User: The target is a DUF2442 domain-containing protein from Rubrivirga.

Target sequence: MALRTIVSARPAHEGVLHVRFASGEERLFDTRPFQRSDFFQRLADPGYFAQVRVEAGTVTWPEGHDFDPGTVFARGEEVGASAGRAR

Starting nanobody, numbered sequentially: EVQLVESGGGLVQAGGSLGLSCSASGLVFLIKSMGWYRQAPGKQREFVARIHSDGRLYYADTVKGRFTISRDNAKNTVYLQMNSLKPEDTAVYYCSSHTSDFIDYWGQGTLVTVSS

Backbone model:
């Protein structure tokens, strides 16, 4: 449950979010593949993209665009791995 | 697949009110949100309002305080109450849905004309 709760999100570069989860994990989430849809193409505007906020553990924009934290976790690129990881 | 049907468009005097509805049918369990967009002649389609399945509401700045979006879950229907209408609100209003499969569905639109 807590592993997929997003606690912060900020633009990293064009169309990409830097996201931190309650677990402490950080992911880079690329929204550009989703921007091909009519719904998500709004995110291609950098001024609009920058208005991202965390709301109830999800990333949200002013016109109601969002991504559930499970999608962000599963599709995001891990920013850094702990040196003590067993695998 | 999801089908959307709008109704309620028409001619209204400036300052008046009009209610639109959008009925969803088909695989409605896929719907994450429903919204309204509008397109005036010679202009690009613009966002008006959105309601998420969890009840969150979103409005364009140009309609805040005048328009209200709501939902009747039993009827799979979303409503747009438009008050204090202006000639600038004249447009074809489209219902849209965004689904968990990342597919967008659109209605055929309903014309709203606001006379001065």
């Amino acid at each position: 449950m807590a592993l997929r709760t997003i606690v912060s999100a900020r633009p990293a570069h064009e169309g990409v979010l830097h996201v931190r989860f309650a677990s402490g994990e950080e992911r880079l989430f690329d929204t550009r593949p989703f921007q091909r849809s009519d719904f998500f193409q709004r995110l291609a505007d950098p001024g609009y993209f920058a208005q991202v906020r965390v709301e109830a553990g999800t990333v949200t924009w002013p016109e109601g665009h969002d991504f559930d934290p499970g999608t962000v976790f599963a599709r995001g690129e891990e920013v850094g791995a702990s040196a003590g990881r067993a695998r | 697949e999801v089908q959307l049907v709008e109704s309620g468009g028409g001619l209204v005097q400036a300052g008046g009110s009009l209610g639109l509805s959008c009925s969803a049918s088909g695989l409605v369990f896929l719907i994450k949100s429903m919204g309204w967009y509008r397109q005036a002649p010679g202009k690009q389609r613009e966002f008006v309002a959105r309601i998420h399945s969890d009840g969150r509401l979103y409005y364009a700045d140009t309609v805040k305080g005048r328009f209200t979006i709501s939902r009747d879950n039993a009827k799979n229907t979303v409503y747009l109450q438009m008050n204090s209408l202006k000639p600038e609100d004249t447009a074809v209003y489209y219902c849209s849905s965004h689904t968990s499969d990342f597919i967008d569905y659109w209605g055929q639109g309903t014309l709203v004309t606001v006379s001065s």

Advisor: All structures and effects described here come from computation, and none has been verified by measurement.

User: What happens when the nanobody's Tyr58, in CDR2, is changed to Phe?

Advisor: Predicted affinity is higher. The ring loses its hydrogen bond to the target's Glu55 but still lies against Thr60, Glu63 and Gly64, suggesting that packing matters more than the hydroxyl. This mutant becomes the parent sequence.

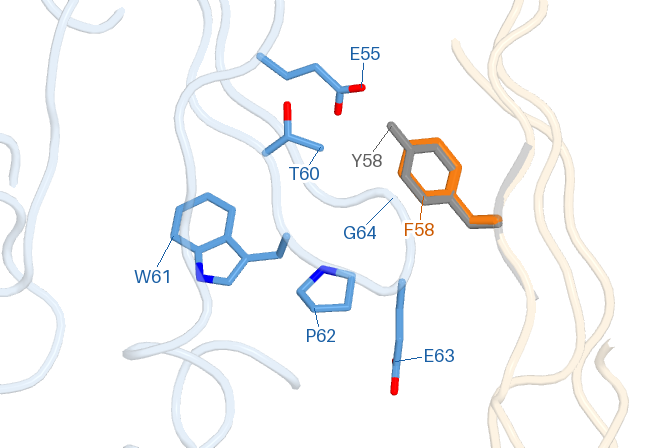
Tyr58 to Phe near target Glu55 and Thr60 through Gly64, with the old side chain gray, the new orange and the target blue. These views use one predicted model apiece and draw its polar contacts as dashes; the discussion ignores those that don't recur across predictions.

User: What about Arg50 to Tyr in CDR2 with Asp104 to Gly in CDR3?

Advisor: Predicted affinity is much lower, so the parent stays. Tyr50 keeps arginine's contact with target Phe39 but loses Gly64 and the hydrogen bond to Glu63's backbone. Gly104 gives up backbone hydrogen bonds and packing with target Asp38 and Phe39. Either loss could be responsible.

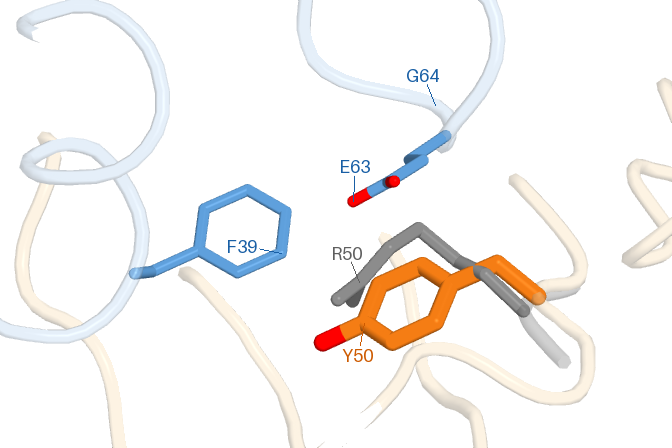
Arg50 to Tyr beside target Phe39, Glu63 and Gly64.

User: And Arg56 to Asn, in CDR2?

Advisor: This mutant has far lower predicted affinity. Arginine forms a salt bridge with target Asp66, whereas the short, neutral asparagine finds no lasting contact. The site probably needs reach, positive charge or both.

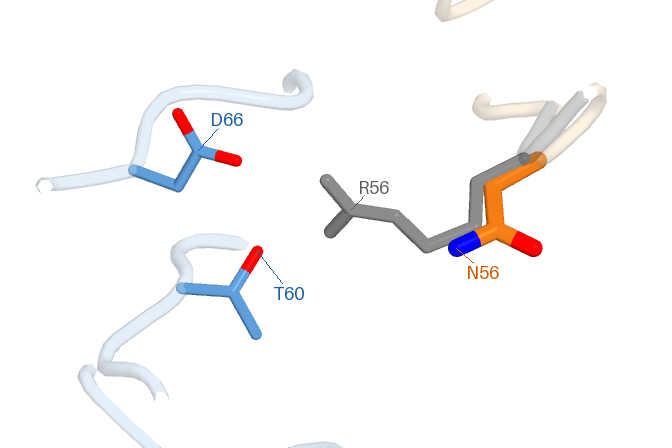
Arg56 to Asn near target Thr60 and Asp66.

User: How does Arg50 to Glu with Asp104 to Tyr fare?

Advisor: Predicted affinity falls steeply, and the binding position is too uncertain to assign new contacts. Glu50 might repel target Glu63, and Tyr104 might crowd the place where aspartate meets the backbone.

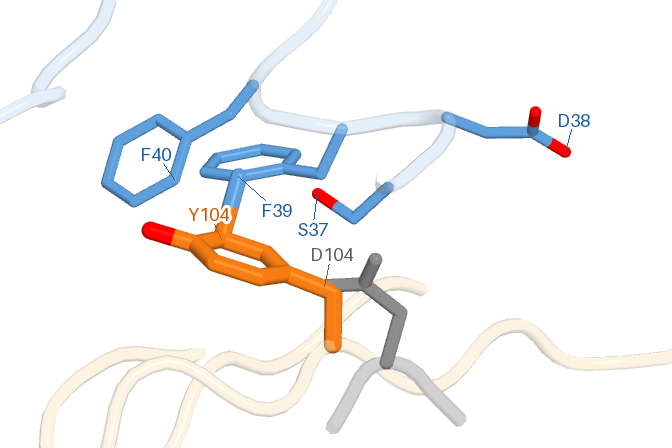
Asp104 to Tyr near target Ser37, Asp38, Phe39 and Phe40.

User: What does Arg56 to Leu do?

Advisor: It gives much lower predicted affinity, with no reliable placement on the target. Like asparagine, leucine cannot form a salt bridge with target Asp66, which plausibly explains both results.

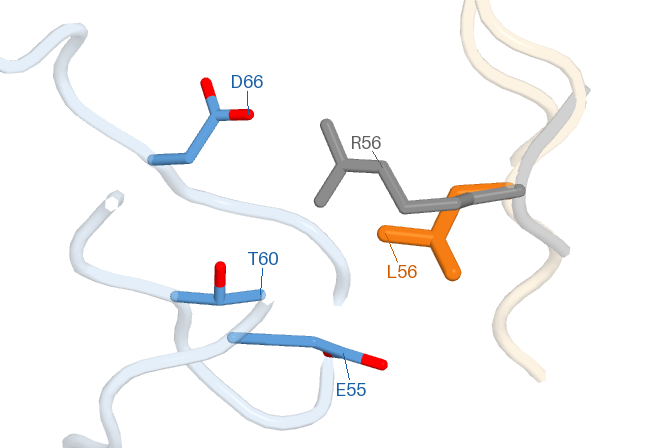
Arg56 to Leu, overlaid on the parent's pose, near target Glu55, Thr60 and Asp66.

User: Suppose Ser33 goes to Pro in CDR1, and Phe58 to Leu?

Advisor: Predicted affinity is far lower, and the complex is poorly defined. Ser33 only grazes target Phe39, but proline could distort the nanobody's backbone. Leucine may also cover target Thr60, Glu63 and Gly64 less well than a flat ring.

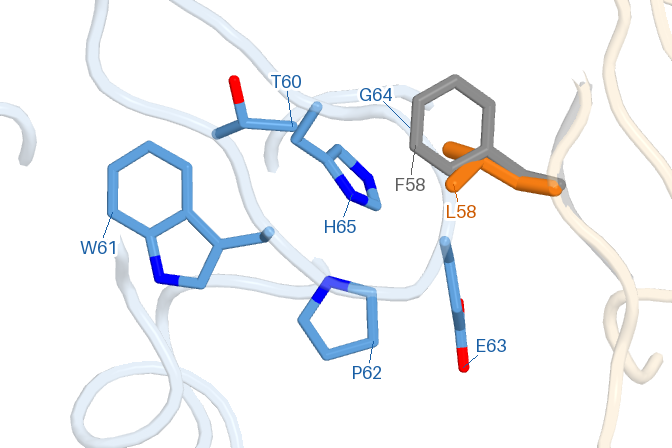
Phe58 to Leu, overlaid on the parent's pose, along target Thr60 through His65.

User: What about Phe58 to Met with Asp104 to Asn?

Advisor: The pair lowers predicted affinity sharply and leaves no trustworthy arrangement. Methionine replaces a rigid ring with a flexible chain, while asparagine removes a charge near target Asp38. This mutant alone cannot separate their effects.

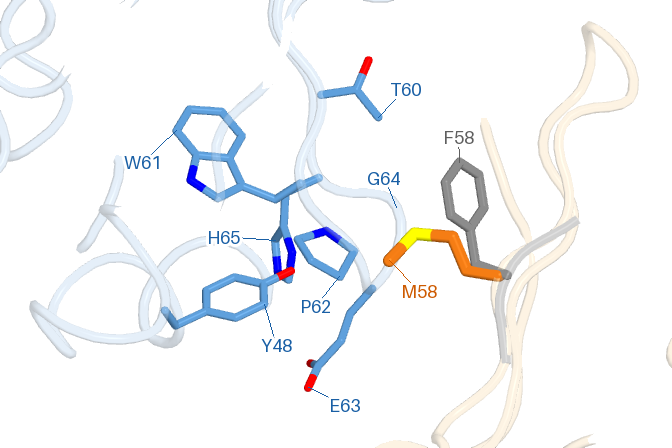
Phe58 to Met, overlaid on the parent's pose, near target Tyr48 and Thr60 through His65.

User: And Arg50 to Lys with Phe102 to Gln in CDR3?

Advisor: Predicted affinity is much lower, and where the nanobody sits is unclear. Lysine keeps the charge but lacks the flat end that may help arginine pack against target Phe39 and Gly64. Glutamine replaces a ring touching target Phe34 and Phe40. Neither can be singled out.

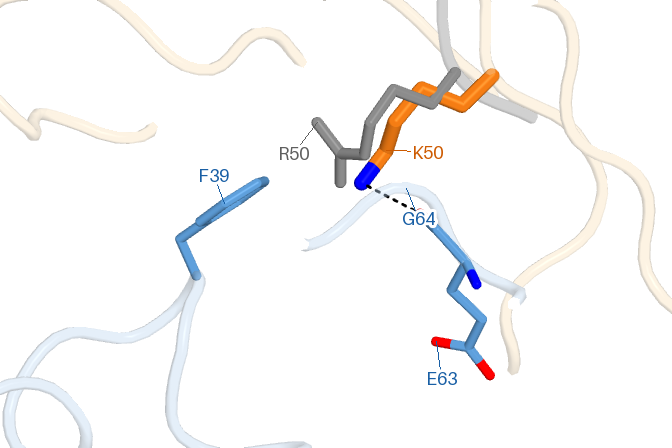
Arg50 to Lys near target Phe39, Glu63 and Gly64.

User: How about Arg56 to Lys?

Advisor: Predicted affinity is essentially unchanged, so the parent is kept. Lysine forms a salt bridge with target Glu55 instead of Asp66, while the nanobody's Phe58 loses touch with Thr60. Given the asparagine and leucine results, a long, positive side chain seems to be what counts.

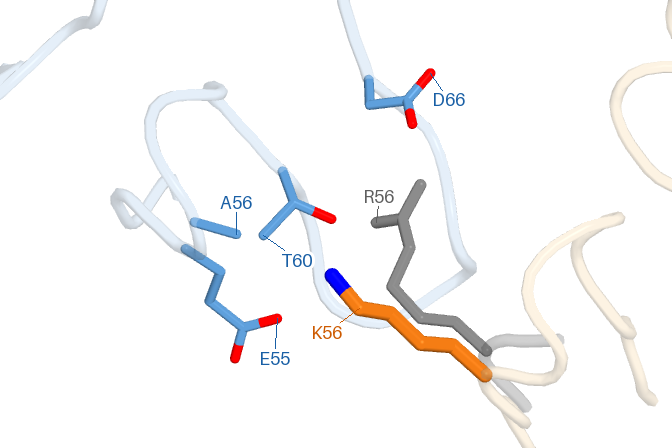
Arg56 to Lys near target Glu55, Ala56, Thr60 and Asp66.

User: What comes of Ser33 to Phe with Asp104 to Leu?

Advisor: Far lower predicted affinity. Both new side chains touch target Phe39, but Leu104 loses aspartate's backbone hydrogen bonds. The nanobody's framework Trp106 also parts from target Asp38, and its Arg50 from Gly64. Added greasy bulk apparently does not compensate.

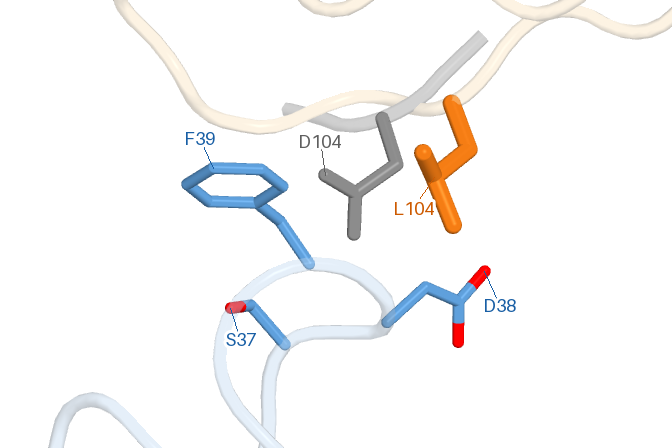
Asp104 to Leu beside target Ser37, Asp38 and Phe39.

User: And Arg56 to Pro with Phe58 to Thr?

Advisor: Predicted affinity drops a long way, with no dependable pose. The pair removes both the charge facing target Asp66 and the ring over Thr60, Glu63 and Gly64. Proline may also bend CDR2.

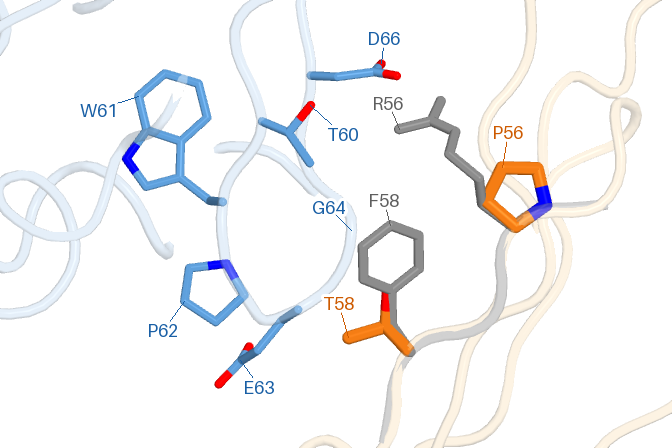
Arg56 to Pro and Phe58 to Thr, overlaid on the parent's pose, near target Thr60 through Gly64 and Asp66.

User: What does Asp104 to Asn do alone?

Advisor: Predicted affinity holds about level, and the parent stays. Asparagine still touches target Phe39 but loses the backbone hydrogen bonds, perhaps offset by relieving repulsion from Asp38. This points to Met58 as the likelier problem in the earlier pairing.

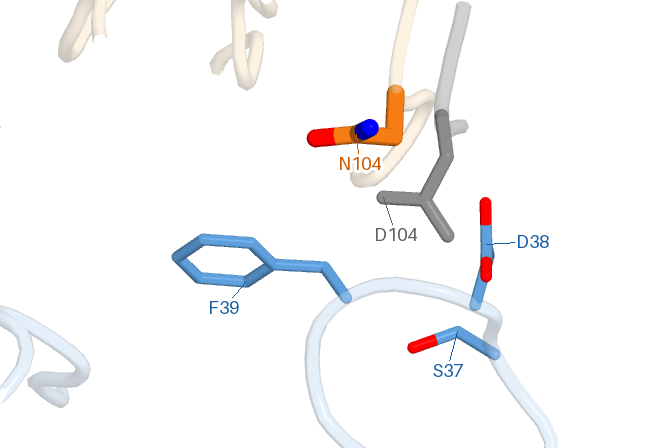
Asp104 to Asn beside target Ser37, Asp38 and Phe39.

User: What about Phe29 to Ser in CDR1 with Phe102 to Asn?

Advisor: Predicted affinity is higher, making this the parent sequence. Position 29 has no stable target contact either way. Asn102 keeps touching target Phe40 and trades packing on Phe34 for hydrogen bonds to that residue's backbone and to Ser37, though Arg50 loses its bond to target Glu63. Asn102 looks the likelier contributor, but both changed together.

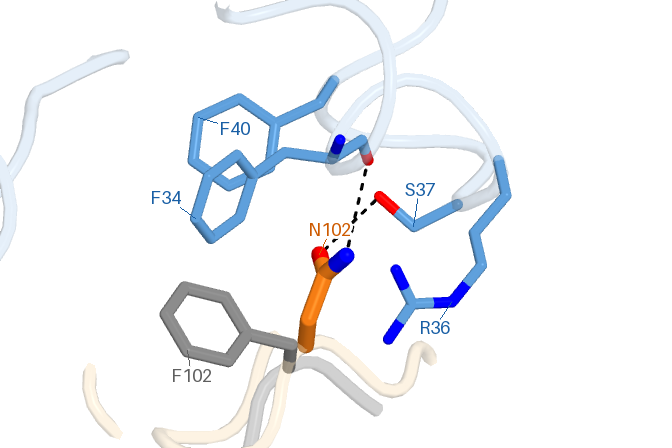
Phe102 to Asn among target Phe34, Arg36, Ser37 and Phe40.

User: And Ser33 to His with Phe58 to Asp?

Advisor: This mutant's predicted affinity is much lower. His33 rests against target Phe39, but Asp58 merely brushes Glu63 and Gly64, and the nanobody's framework Phe47 loses Glu63 too. New hydrogen bonds elsewhere do not rescue it. Replacing a ring with an acid beside another acid is a plausible cause.

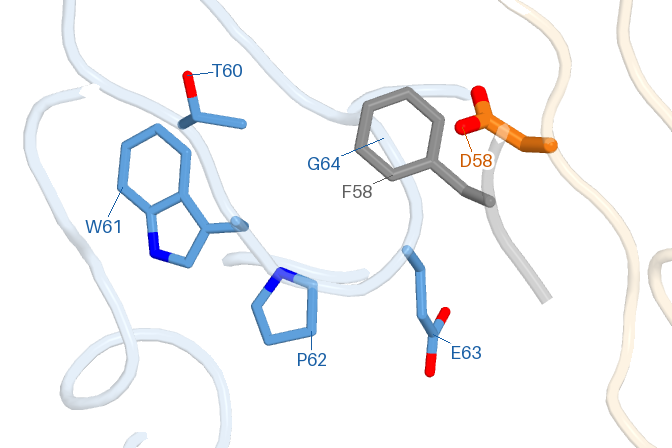
Phe58 to Asp along target Thr60 through Gly64.

User: What if Asn102 goes back to Phe?

Advisor: Predicted affinity is lower, so Asn102 stays. The ring packs against target Phe34 and Phe40 but cannot make asparagine's hydrogen bonds. With Ser29 held constant, this shows that asparagine itself is favored, perhaps for its size or polarity.

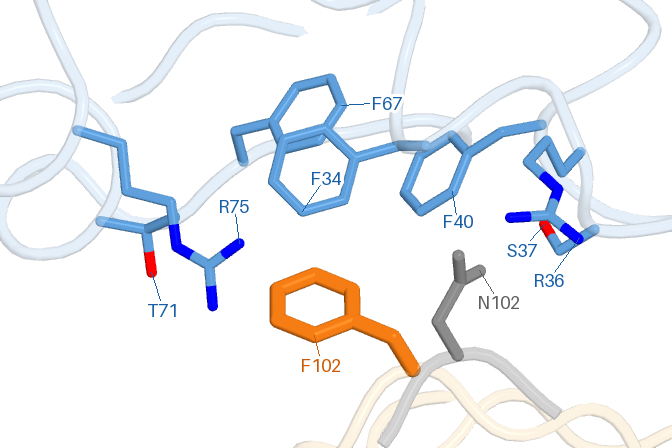
Asn102 to Phe near target Phe34, Ser37, Phe40 and Phe67.

User: How does Arg50 to Ala with Phe58 to Val do?

Advisor: Predicted affinity is far lower, and no convincing complex emerges. Both side chains shrink, probably sacrificing packing against target Phe39 and against Thr60, Glu63 and Gly64.

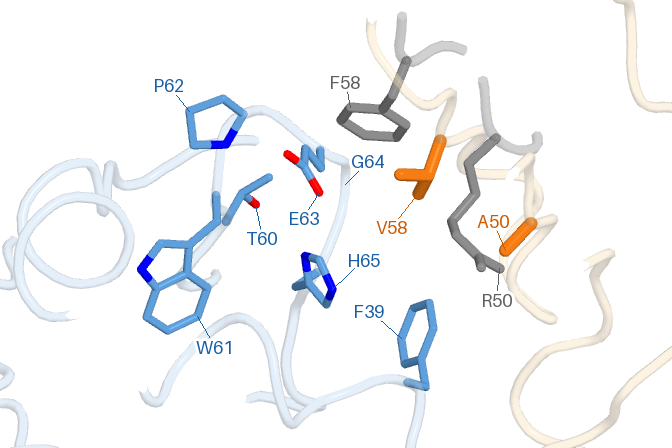
Arg50 to Ala and Phe58 to Val near target Phe39 and Thr60 through His65.

User: And Leu30 to Ile, in CDR1?

Advisor: There is little change in predicted affinity. Neither side chain has a lasting target contact, and the substitution is not kept.

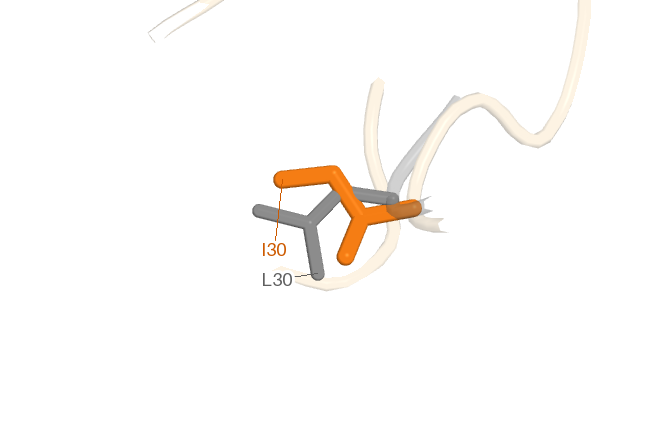
Leu30 to Ile, with no target residue close enough to show.

User: What about Leu57 to Thr in CDR2 with His98 to Val in CDR3?

Advisor: Predicted affinity rises, and both enter the parent sequence. Position 57 stays out of steady contact, while Val98 keeps target Phe39 but loses Phe40. Elsewhere, the nanobody's Lys32 gains a hydrogen bond to Asp66's backbone and its Arg56 a salt bridge with Glu55. Asn102 loses its hydrogen bonds and packs against target Phe34, so those bonds seem dispensable. The gain may reflect this resettling, and neither substitution can claim it alone.

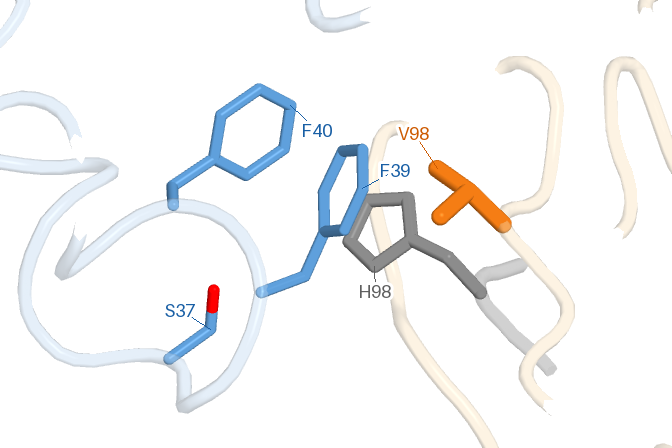
His98 to Val near target Ser37, Phe39 and Phe40.

User: What does Arg50 to Tyr do by itself?

Advisor: Predicted affinity is about the same, so Arg50 stays. Tyrosine keeps target Phe39 and loses Gly64, while the nanobody's Tyr37, Val98 and Asp104 gain contacts with Phe39, Phe40 and Ser37, respectively. Positive charge appears optional here. This casts suspicion on Gly104 in the earlier pairing, although the parent has since changed.

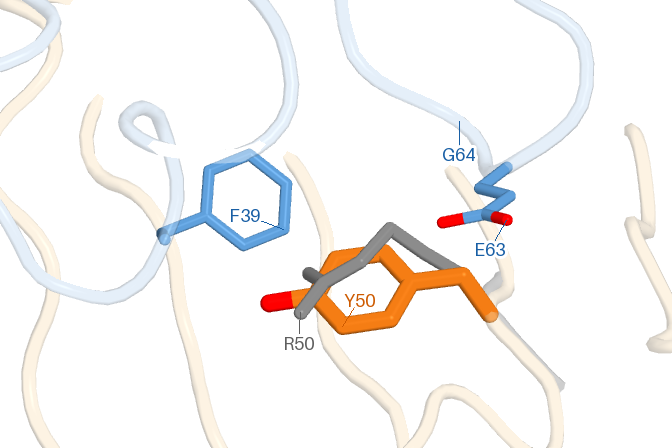
Arg50 to Tyr beside target Phe39, Glu63 and Gly64.

User: Which design is best overall, and what does this target want?

Advisor: The best carries Phe29 to Ser, Leu57 to Thr, Tyr58 to Phe, His98 to Val and Phe102 to Asn. Its predicted affinity is much higher than the starting nanobody's, and its interface is confidently modelled.

Final sequence: EVQLVESGGGLVQAGGSLGLSCSASGLVSLIKSMGWYRQAPGKQREFVARIHSDGRTFYADTVKGRFTISRDNAKNTVYLQMNSLKPEDTAVYYCSSVTSDNIDYWGQGTLVTVSS

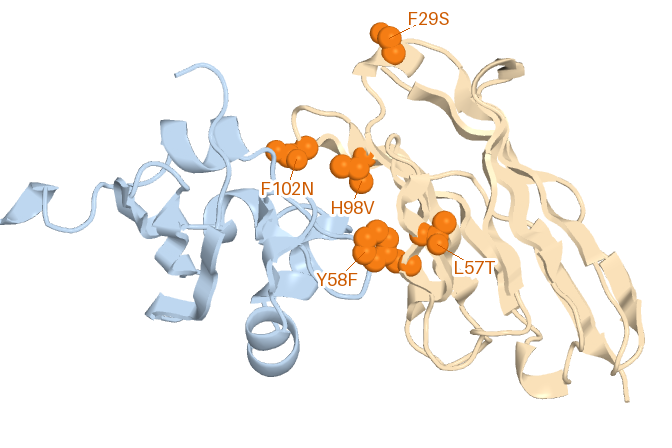
The final complex, with the target pale blue, the nanobody pale orange and the changed side chains as orange spheres.

The predictions favor positive charge facing the target's Glu55 and Asp66. Nanobody position 56 wants Arg or Lys, and Lys32 and His52 also engage Asp66. Position 58 suits an aromatic ring, preferably Phe, over target Thr60, Glu63 and Gly64, with framework Phe47 also against Glu63.

Around the target's helical Phe34, Phe39 and Phe40, the predictions favor a large, flat Arg or Tyr at nanobody position 50 and a compact Asn at 102. Val fits at 98, and Asp or Asn at 104, while framework Trp106 covers target Asp38 and Phe39.

The clearest thing to avoid is an uncharged residue at 56. Losing the ring at 58, replacing Ser33, or putting Gly, Leu or Tyr at 104 also accompanies much lower predicted affinity, though those changes appear only in pairs, so their individual costs are uncertain.